# Designing a minibinder for a DUF2019 protein

The starting design is a helical minibinder of 63 residues, set against a DUF2019 domain-containing protein from Actinomycetes. Every structure and binding effect described here is inferred by computation, not observed.

Target sequence: MAHWPKLPGPVPVRHGRSPPDRVRSAAVTPPTASNGPEVEVLLARYQRALEDWDESQDNPTEANARFDAAHGLAKQLRQTKEGRAGIQALMEHPRPGVQLIAASDTLAWAPDRAVPILESLESGSGLHAVSAKYTLRSYRAGKLNLDW

Starting binder: MLEEFLRLYEAAPEELKDIVAQMLEDVIEVYETEGEEAGEEFFSLVIQALEDGFFRLPGEPLQ

Binder helix 2 sets Met23 and Asp26 against target Tyr134, with Asp26 also pairing with target Arg137. In helix 3, Phe42 and Leu45 cover a greasy patch around target Val130. Helix 4 adds Phe54 and Phe55 at Tyr134, while its Arg56 reaches target Phe67 and Asp68.

Each candidate is made from, and compared with, the best design so far, called the incumbent.

## Candidate 1

Problem: Should we prioritize glutamate in place of Ile19, with glutamine in place of Ala49?

Solution: No, predicted binding falls. In helix 2, Ile19 rests on target Arg137, whereas glutamate meets target Trp4 and forms a salt bridge with Lys143. Gln49, in helix 3, leans on target Ser131, which alanine only grazes. The binder shifts, and the new contacts apparently fail to repay the lost nonpolar packing.

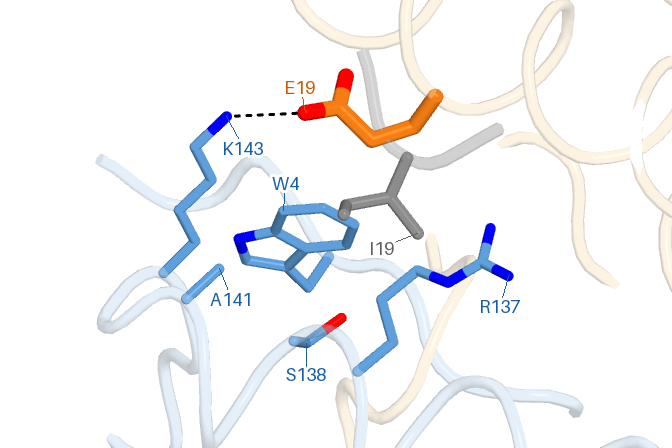
Glutamate in place of Ile19 near target Trp4, Arg137 and Lys143, with the old side chain gray, the new one orange and target residues blue. These views use one predicted model apiece and draw its polar contacts as dashes; the discussion ignores those that don't recur across predictions.

## Candidate 2

Problem: With leucine in place of Met23 and tyrosine in place of Leu45, does the binder retain, exceed or fall short of the incumbent's predicted binding?

Solution: It falls far short. The original residues pack against target Tyr134 and the Gly126, Leu127 and Val130 patch, respectively. No reliable bound structure emerges for the candidate, so a poor fit of branched leucine or bulky tyrosine is only a guess.

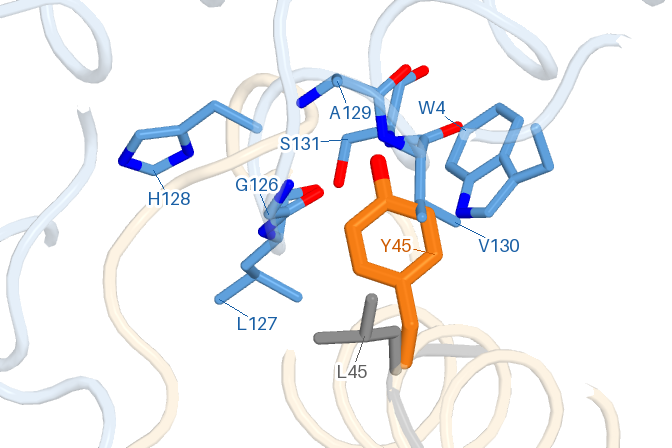
Tyrosine in place of Leu45, laid onto the earlier pose beside target Gly126, Leu127 and Val130.

## Candidate 3

Problem: Does threonine in place of Ile19, with asparagine in place of Gln48, improve binding?

Solution: No, the candidate is predicted to bind worse. Thr19 trades packing on target Arg137 for a hydrogen bond to Ser138. In helix 3, the shorter Asn48 hardly reaches target Leu127, where glutamine rests. Position 19 may prefer a nonpolar side chain, though neither polar replacement is tested alone.

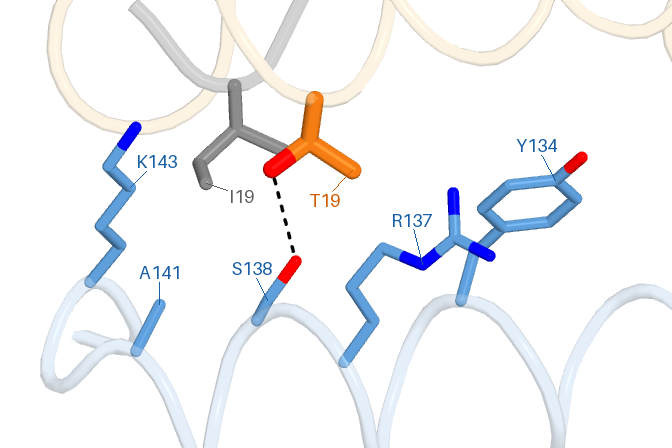
Threonine in place of Ile19, with target Arg137 and Ser138.

## Candidate 4

Problem: What are valine in place of Met23 and proline in place of Phe55 likely to do to binding?

Solution: They are predicted to diminish it greatly. Both original side chains lie against target Tyr134, and the candidate finds no dependable placement. Valine lacks methionine's reach, and proline can disrupt a helix, so either could be responsible.

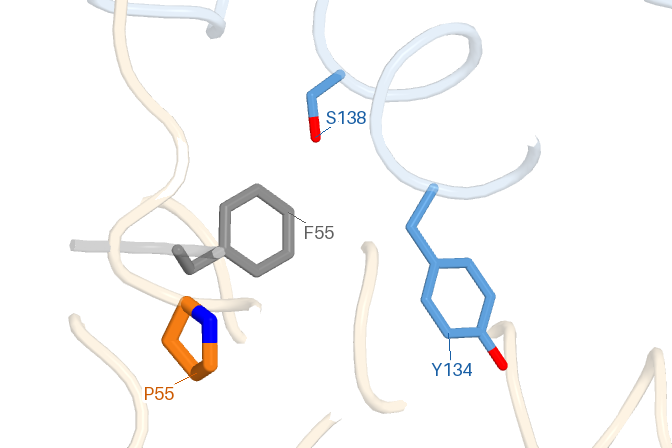
Proline in place of Phe55, with target Tyr134 and Ser138.

## Candidate 5

Problem: Does the binder gain or lose affinity with glutamate in place of Phe42 and tyrosine in place of Arg56?

Solution: It loses predicted affinity. Phe42 covers target Val130 and Tyr134, while glutamate just brushes Val130. Tyr56 keeps target Trp148 and adds Asn145, but gives up arginine's Asp68 salt bridge, Asn64 hydrogen bond and Phe67 packing. Each substitution removes chemistry that seems well matched to its surroundings.

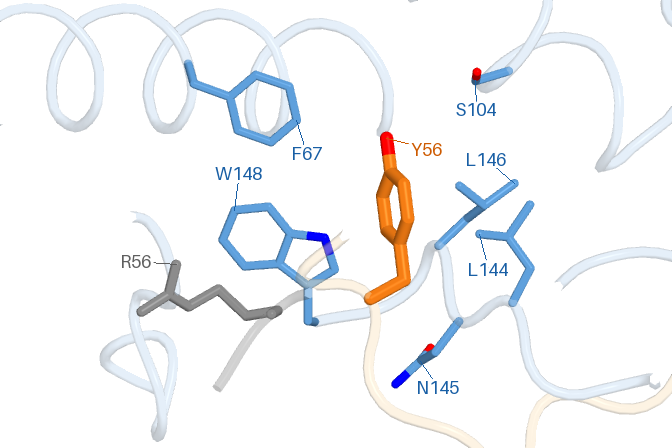
Tyrosine in place of Arg56 near target Phe67, Asn145 and Trp148, with the old binder laid onto the new pose.

## Candidate 6

Problem: Is arginine in place of Glu34, with glycine in place of Glu41, worth prioritizing?

Solution: Not particularly, since predicted binding is about the same. These positions, in helices 2 and 3, make no lasting target contact before or after, which probably explains the tolerance. The pose moves, bringing binder Leu62 onto target Trp4, but the incumbent stays.

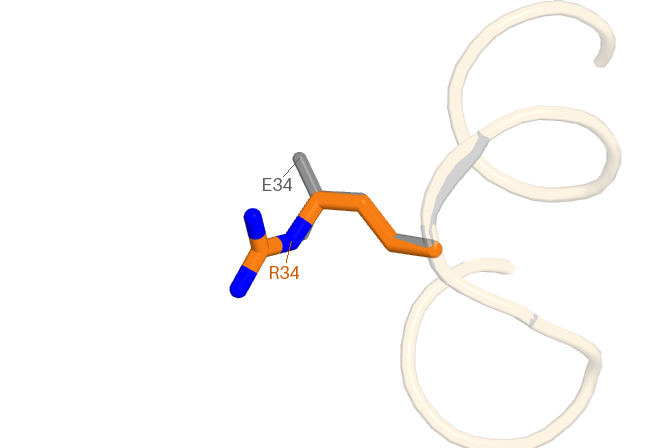
Arginine in place of Glu34, with the old binder laid onto the new pose and no target residue close enough to draw.

## Candidate 7

Problem: With glutamate in place of Asp18 and alanine in place of Glu34, is the incumbent's binding retained, exceeded or reduced?

Solution: It is predicted to be roughly retained. Either acid at position 18, in helix 2, forms a salt bridge with target Lys143, whose flexible side chain presumably accommodates both lengths. Position 34 remains out of steady contact. Neither substitution is carried forward.

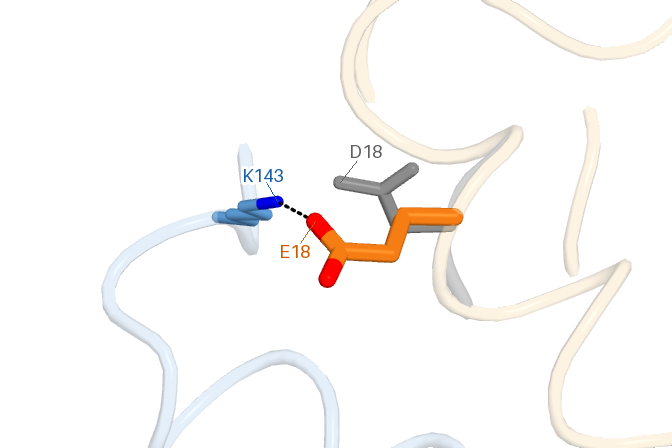
Glutamate in place of Asp18 beside target Lys143, with the old binder laid onto the new pose.

## Candidate 8

Problem: Do aspartate in place of Glu15 and aspartate in place of Leu45 make a better binder?

Solution: No, computed binding is worse. In helix 2, position 15 goes from grazing target Lys143 to a backbone hydrogen bond with it. Asp45 keeps leucine's target neighbors, Gly126, Leu127 and Val130, but a charge against that nonpolar surface is probably costly. The binder shifts, and its Arg56 loses the bridge to target Asp68.

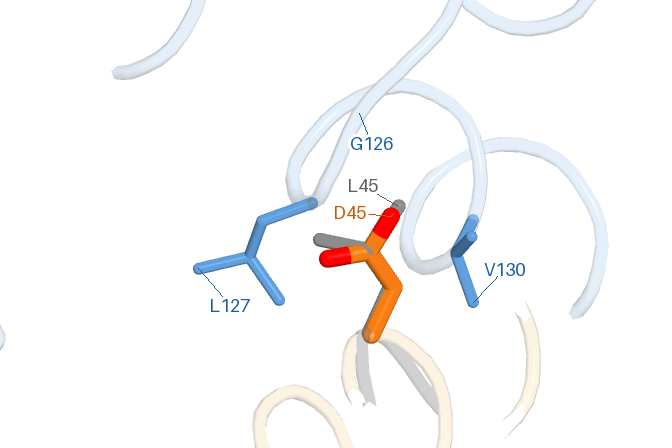
Aspartate in place of Leu45 at target Gly126, Leu127 and Val130, with the old binder laid onto the new pose.

## Candidate 9

Problem: What effect should we expect from glutamate in place of Gln22 and histidine in place of Pro58?

Solution: A large predicted gain, making this the new incumbent. In helix 2, Gln22 scarcely meets target Arg137, whereas glutamate forms a salt bridge with it. In helix 4, Pro58 has no steady contact, whereas histidine hydrogen-bonds to target Ser138 and packs against Leu144.

The pose shifts, and binder Leu57 now engages target Phe67, Thr135 and Trp148, while binder Phe54 leaves Thr135 and Arg56 leaves Trp148. Both substitutions plausibly contribute.

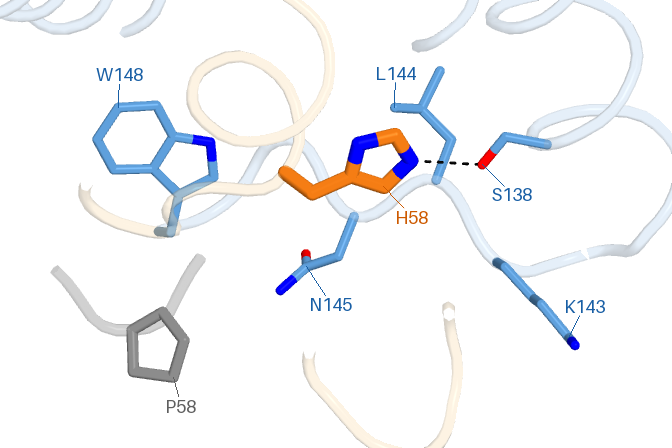
Histidine in place of Pro58 near target Ser138 and Leu144, with the old binder laid onto the new pose.

## Candidate 10

Problem: Is affinity gained or lost with lysine in place of Ala49 and arginine in place of Asp52?

Solution: Much of the predicted affinity is lost. Both sit in helix 3. Lys49 touches target Ser131, as alanine now does. Arg52 stays on target Gln57, bonds to its backbone and adds Pro60, but drops aspartate's backbone hydrogen bond with Trp53. The long side chains may displace the binder, whose Leu57 loses target Thr135 and Trp148.

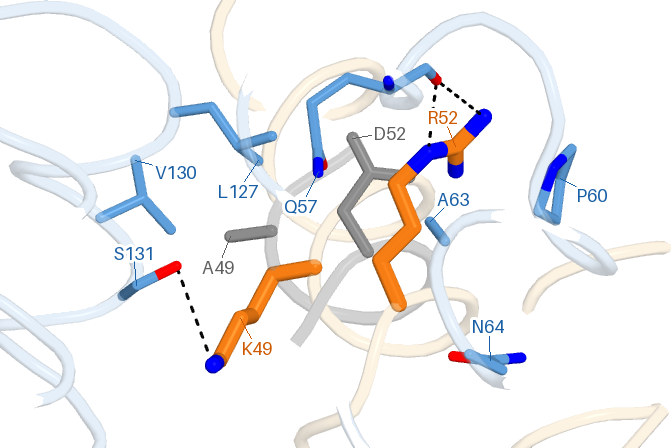
Arginine in place of Asp52 and lysine in place of Ala49, with target Gln57, Pro60 and Ser131.

## Candidate 11

Problem: Should phenylalanine in place of Leu57, with proline in place of His58, be a priority?

Solution: No, predicted binding drops sharply. Leucine nestles among target Phe67, Thr135 and Leu144, and histidine engages Ser138 and Leu144. Neither replacement holds a steady contact. Glu22 is still present, so its charge evidently cannot make up for disengaging this part of helix 4.

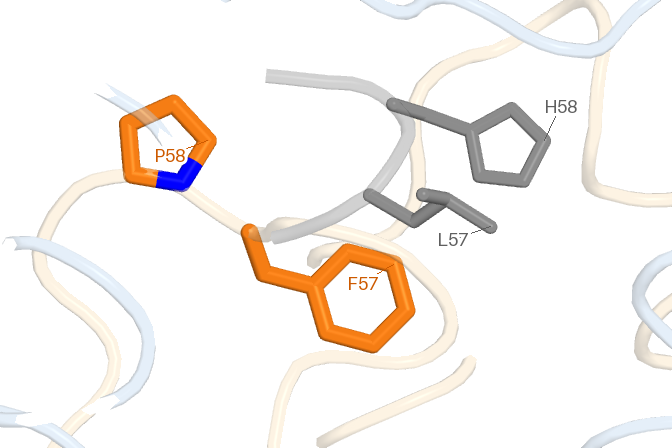
Phenylalanine in place of Leu57 and proline in place of His58, with the old binder laid onto the new pose and no target residue close enough to draw.

## Candidate 12

Problem: With lysine in place of Gln48 and threonine in place of Asp52, does the binder match, exceed or trail the incumbent?

Solution: It exceeds it in predicted binding and becomes the incumbent. Lys48 keeps target Leu127, adds Gln57 and forms a salt bridge with Asp58. Thr52 preserves the backbone hydrogen bond with target Trp53, gains a hydrogen bond to Gln57 and extends its packing to Pro60 and Ala63. Threonine's hydroxyl and methyl appear to suit this partly polar, partly greasy spot, though the pair shares the credit.

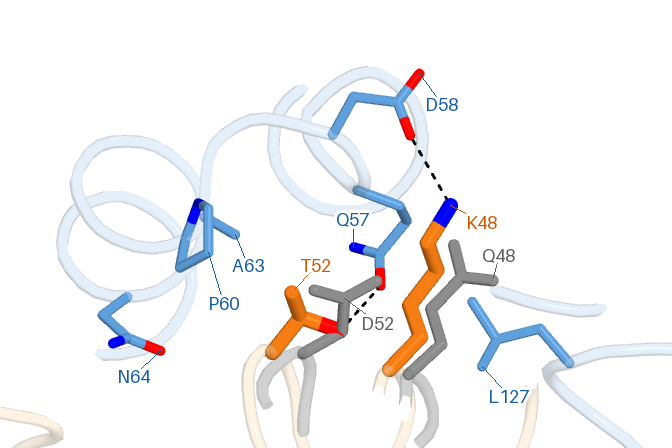
Threonine in place of Asp52 and lysine in place of Gln48, with target Gln57, Asp58, Pro60, Ala63 and Leu127.

## Candidate 13

Problem: Does binding go up with arginine in place of Glu22 and lysine in place of Asp26?

Solution: No, it is predicted to be far weaker. Both acids pair with target Arg137, and Asp26 also hydrogen-bonds to target Tyr134. The candidate yields no trustworthy complex, plausibly because two positive charges turn attraction to Arg137 into repulsion.

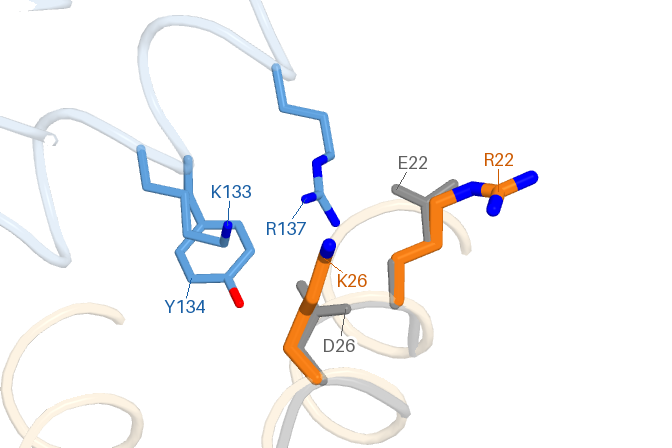
Lysine in place of Asp26 and arginine in place of Glu22, laid onto the earlier pose near target Lys133, Tyr134 and Arg137.

## Candidate 14

Problem: How are asparagine in place of Arg56 and tyrosine in place of Gly59 likely to affect binding?

Solution: They are expected to diminish it severely. Asn56 hydrogen-bonds to target Asn64 and touches Phe67, but lacks arginine's Asp68 salt bridge and Trp148 packing. In the loop after helix 4, Tyr59 merely skims target Trp148, as glycine does. Binder Leu57 also slips off target Thr135 and Leu144. Lost charge or lost loop flexibility could be the cause.

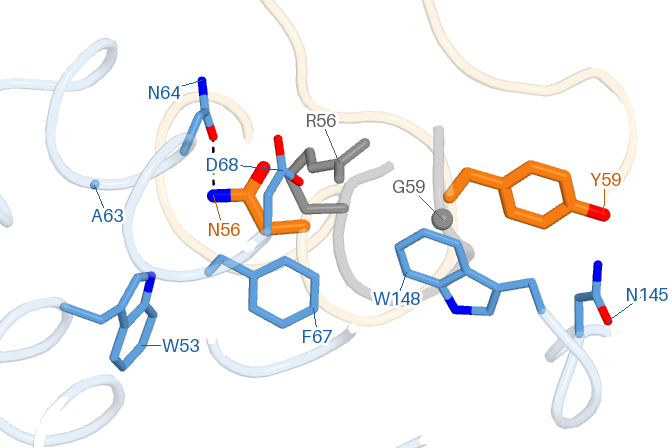
Asparagine in place of Arg56 and tyrosine in place of Gly59, with target Asn64, Phe67, Asp68 and Trp148.

## Candidate 15

Problem: Do valine in place of Lys48 and arginine in place of Glu51 raise or lower affinity?

Solution: They lower modelled affinity. Valine retains target Leu127 but loses Gln57 and the Asp58 salt bridge. Also in helix 3, Arg51 settles on target Pro60, which glutamate only brushes. That seems poor compensation, especially as binder Leu57 loses target Leu144.

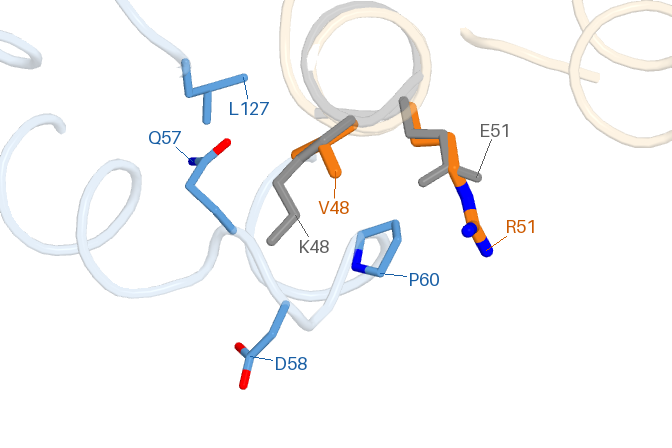
Valine in place of Lys48 and arginine in place of Glu51, with target Gln57, Asp58, Pro60 and Leu127.

## Candidate 16

Problem: Should we prioritize valine in place of Thr52, with phenylalanine in place of His58?

Solution: No, computed binding falls. Valine preserves threonine's packing but loses the hydrogen bonds with target Trp53 and Gln57. Phenylalanine cannot reproduce histidine's hydrogen bond to target Ser138 and leaves Leu144. Similar shapes apparently do not suffice without the polar atoms, at one position or both.

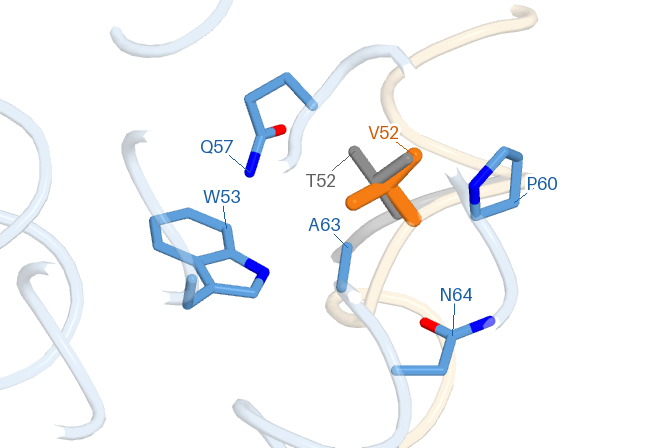
Valine in place of Thr52, with target Trp53, Gln57, Pro60 and Ala63.

## The resulting design

Candidate 12 is the best overall, carrying Glu22, Lys48, Thr52 and His58. Its interface is confidently modelled, and its predicted binding is far better than the starting design's.

Final binder: MLEEFLRLYEAAPEELKDIVAEMLEDVIEVYETEGEEAGEEFFSLVIKALETGFFRLHGEPLQ

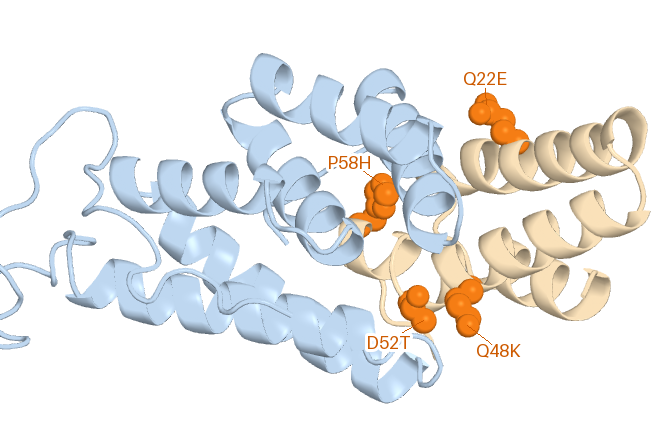
The final complex, with the target pale blue, the binder pale orange and side chains that differ from the start as orange spheres.

## What this target wants

Because substitutions come in pairs, each position's role is an inference. The predictions favor a nonpolar center, with binder Met23, Phe42 and Phe54 around target Tyr134, Leu45 on target Leu127 and Val130, and Leu57 among target Phe67, Thr135 and Leu144. Binder position 19 also seems best left nonpolar.

Around this center they favor complementary charges: acids at binder positions 22 and 26 for target Arg137, lysine at 48 for target Asp58, and arginine at 56 for target Asp68. Compact hydrogen-bonding side chains complete the interface, with Thr52 at target Gln57 and His58 at target Ser138.

The predictions discourage charges on the nonpolar patch, positive residues facing target Arg137, proline at binder positions 55 or 58, long basic residues at 49 and 52 together, and nonpolar stand-ins for the hydrogen-bonding pair.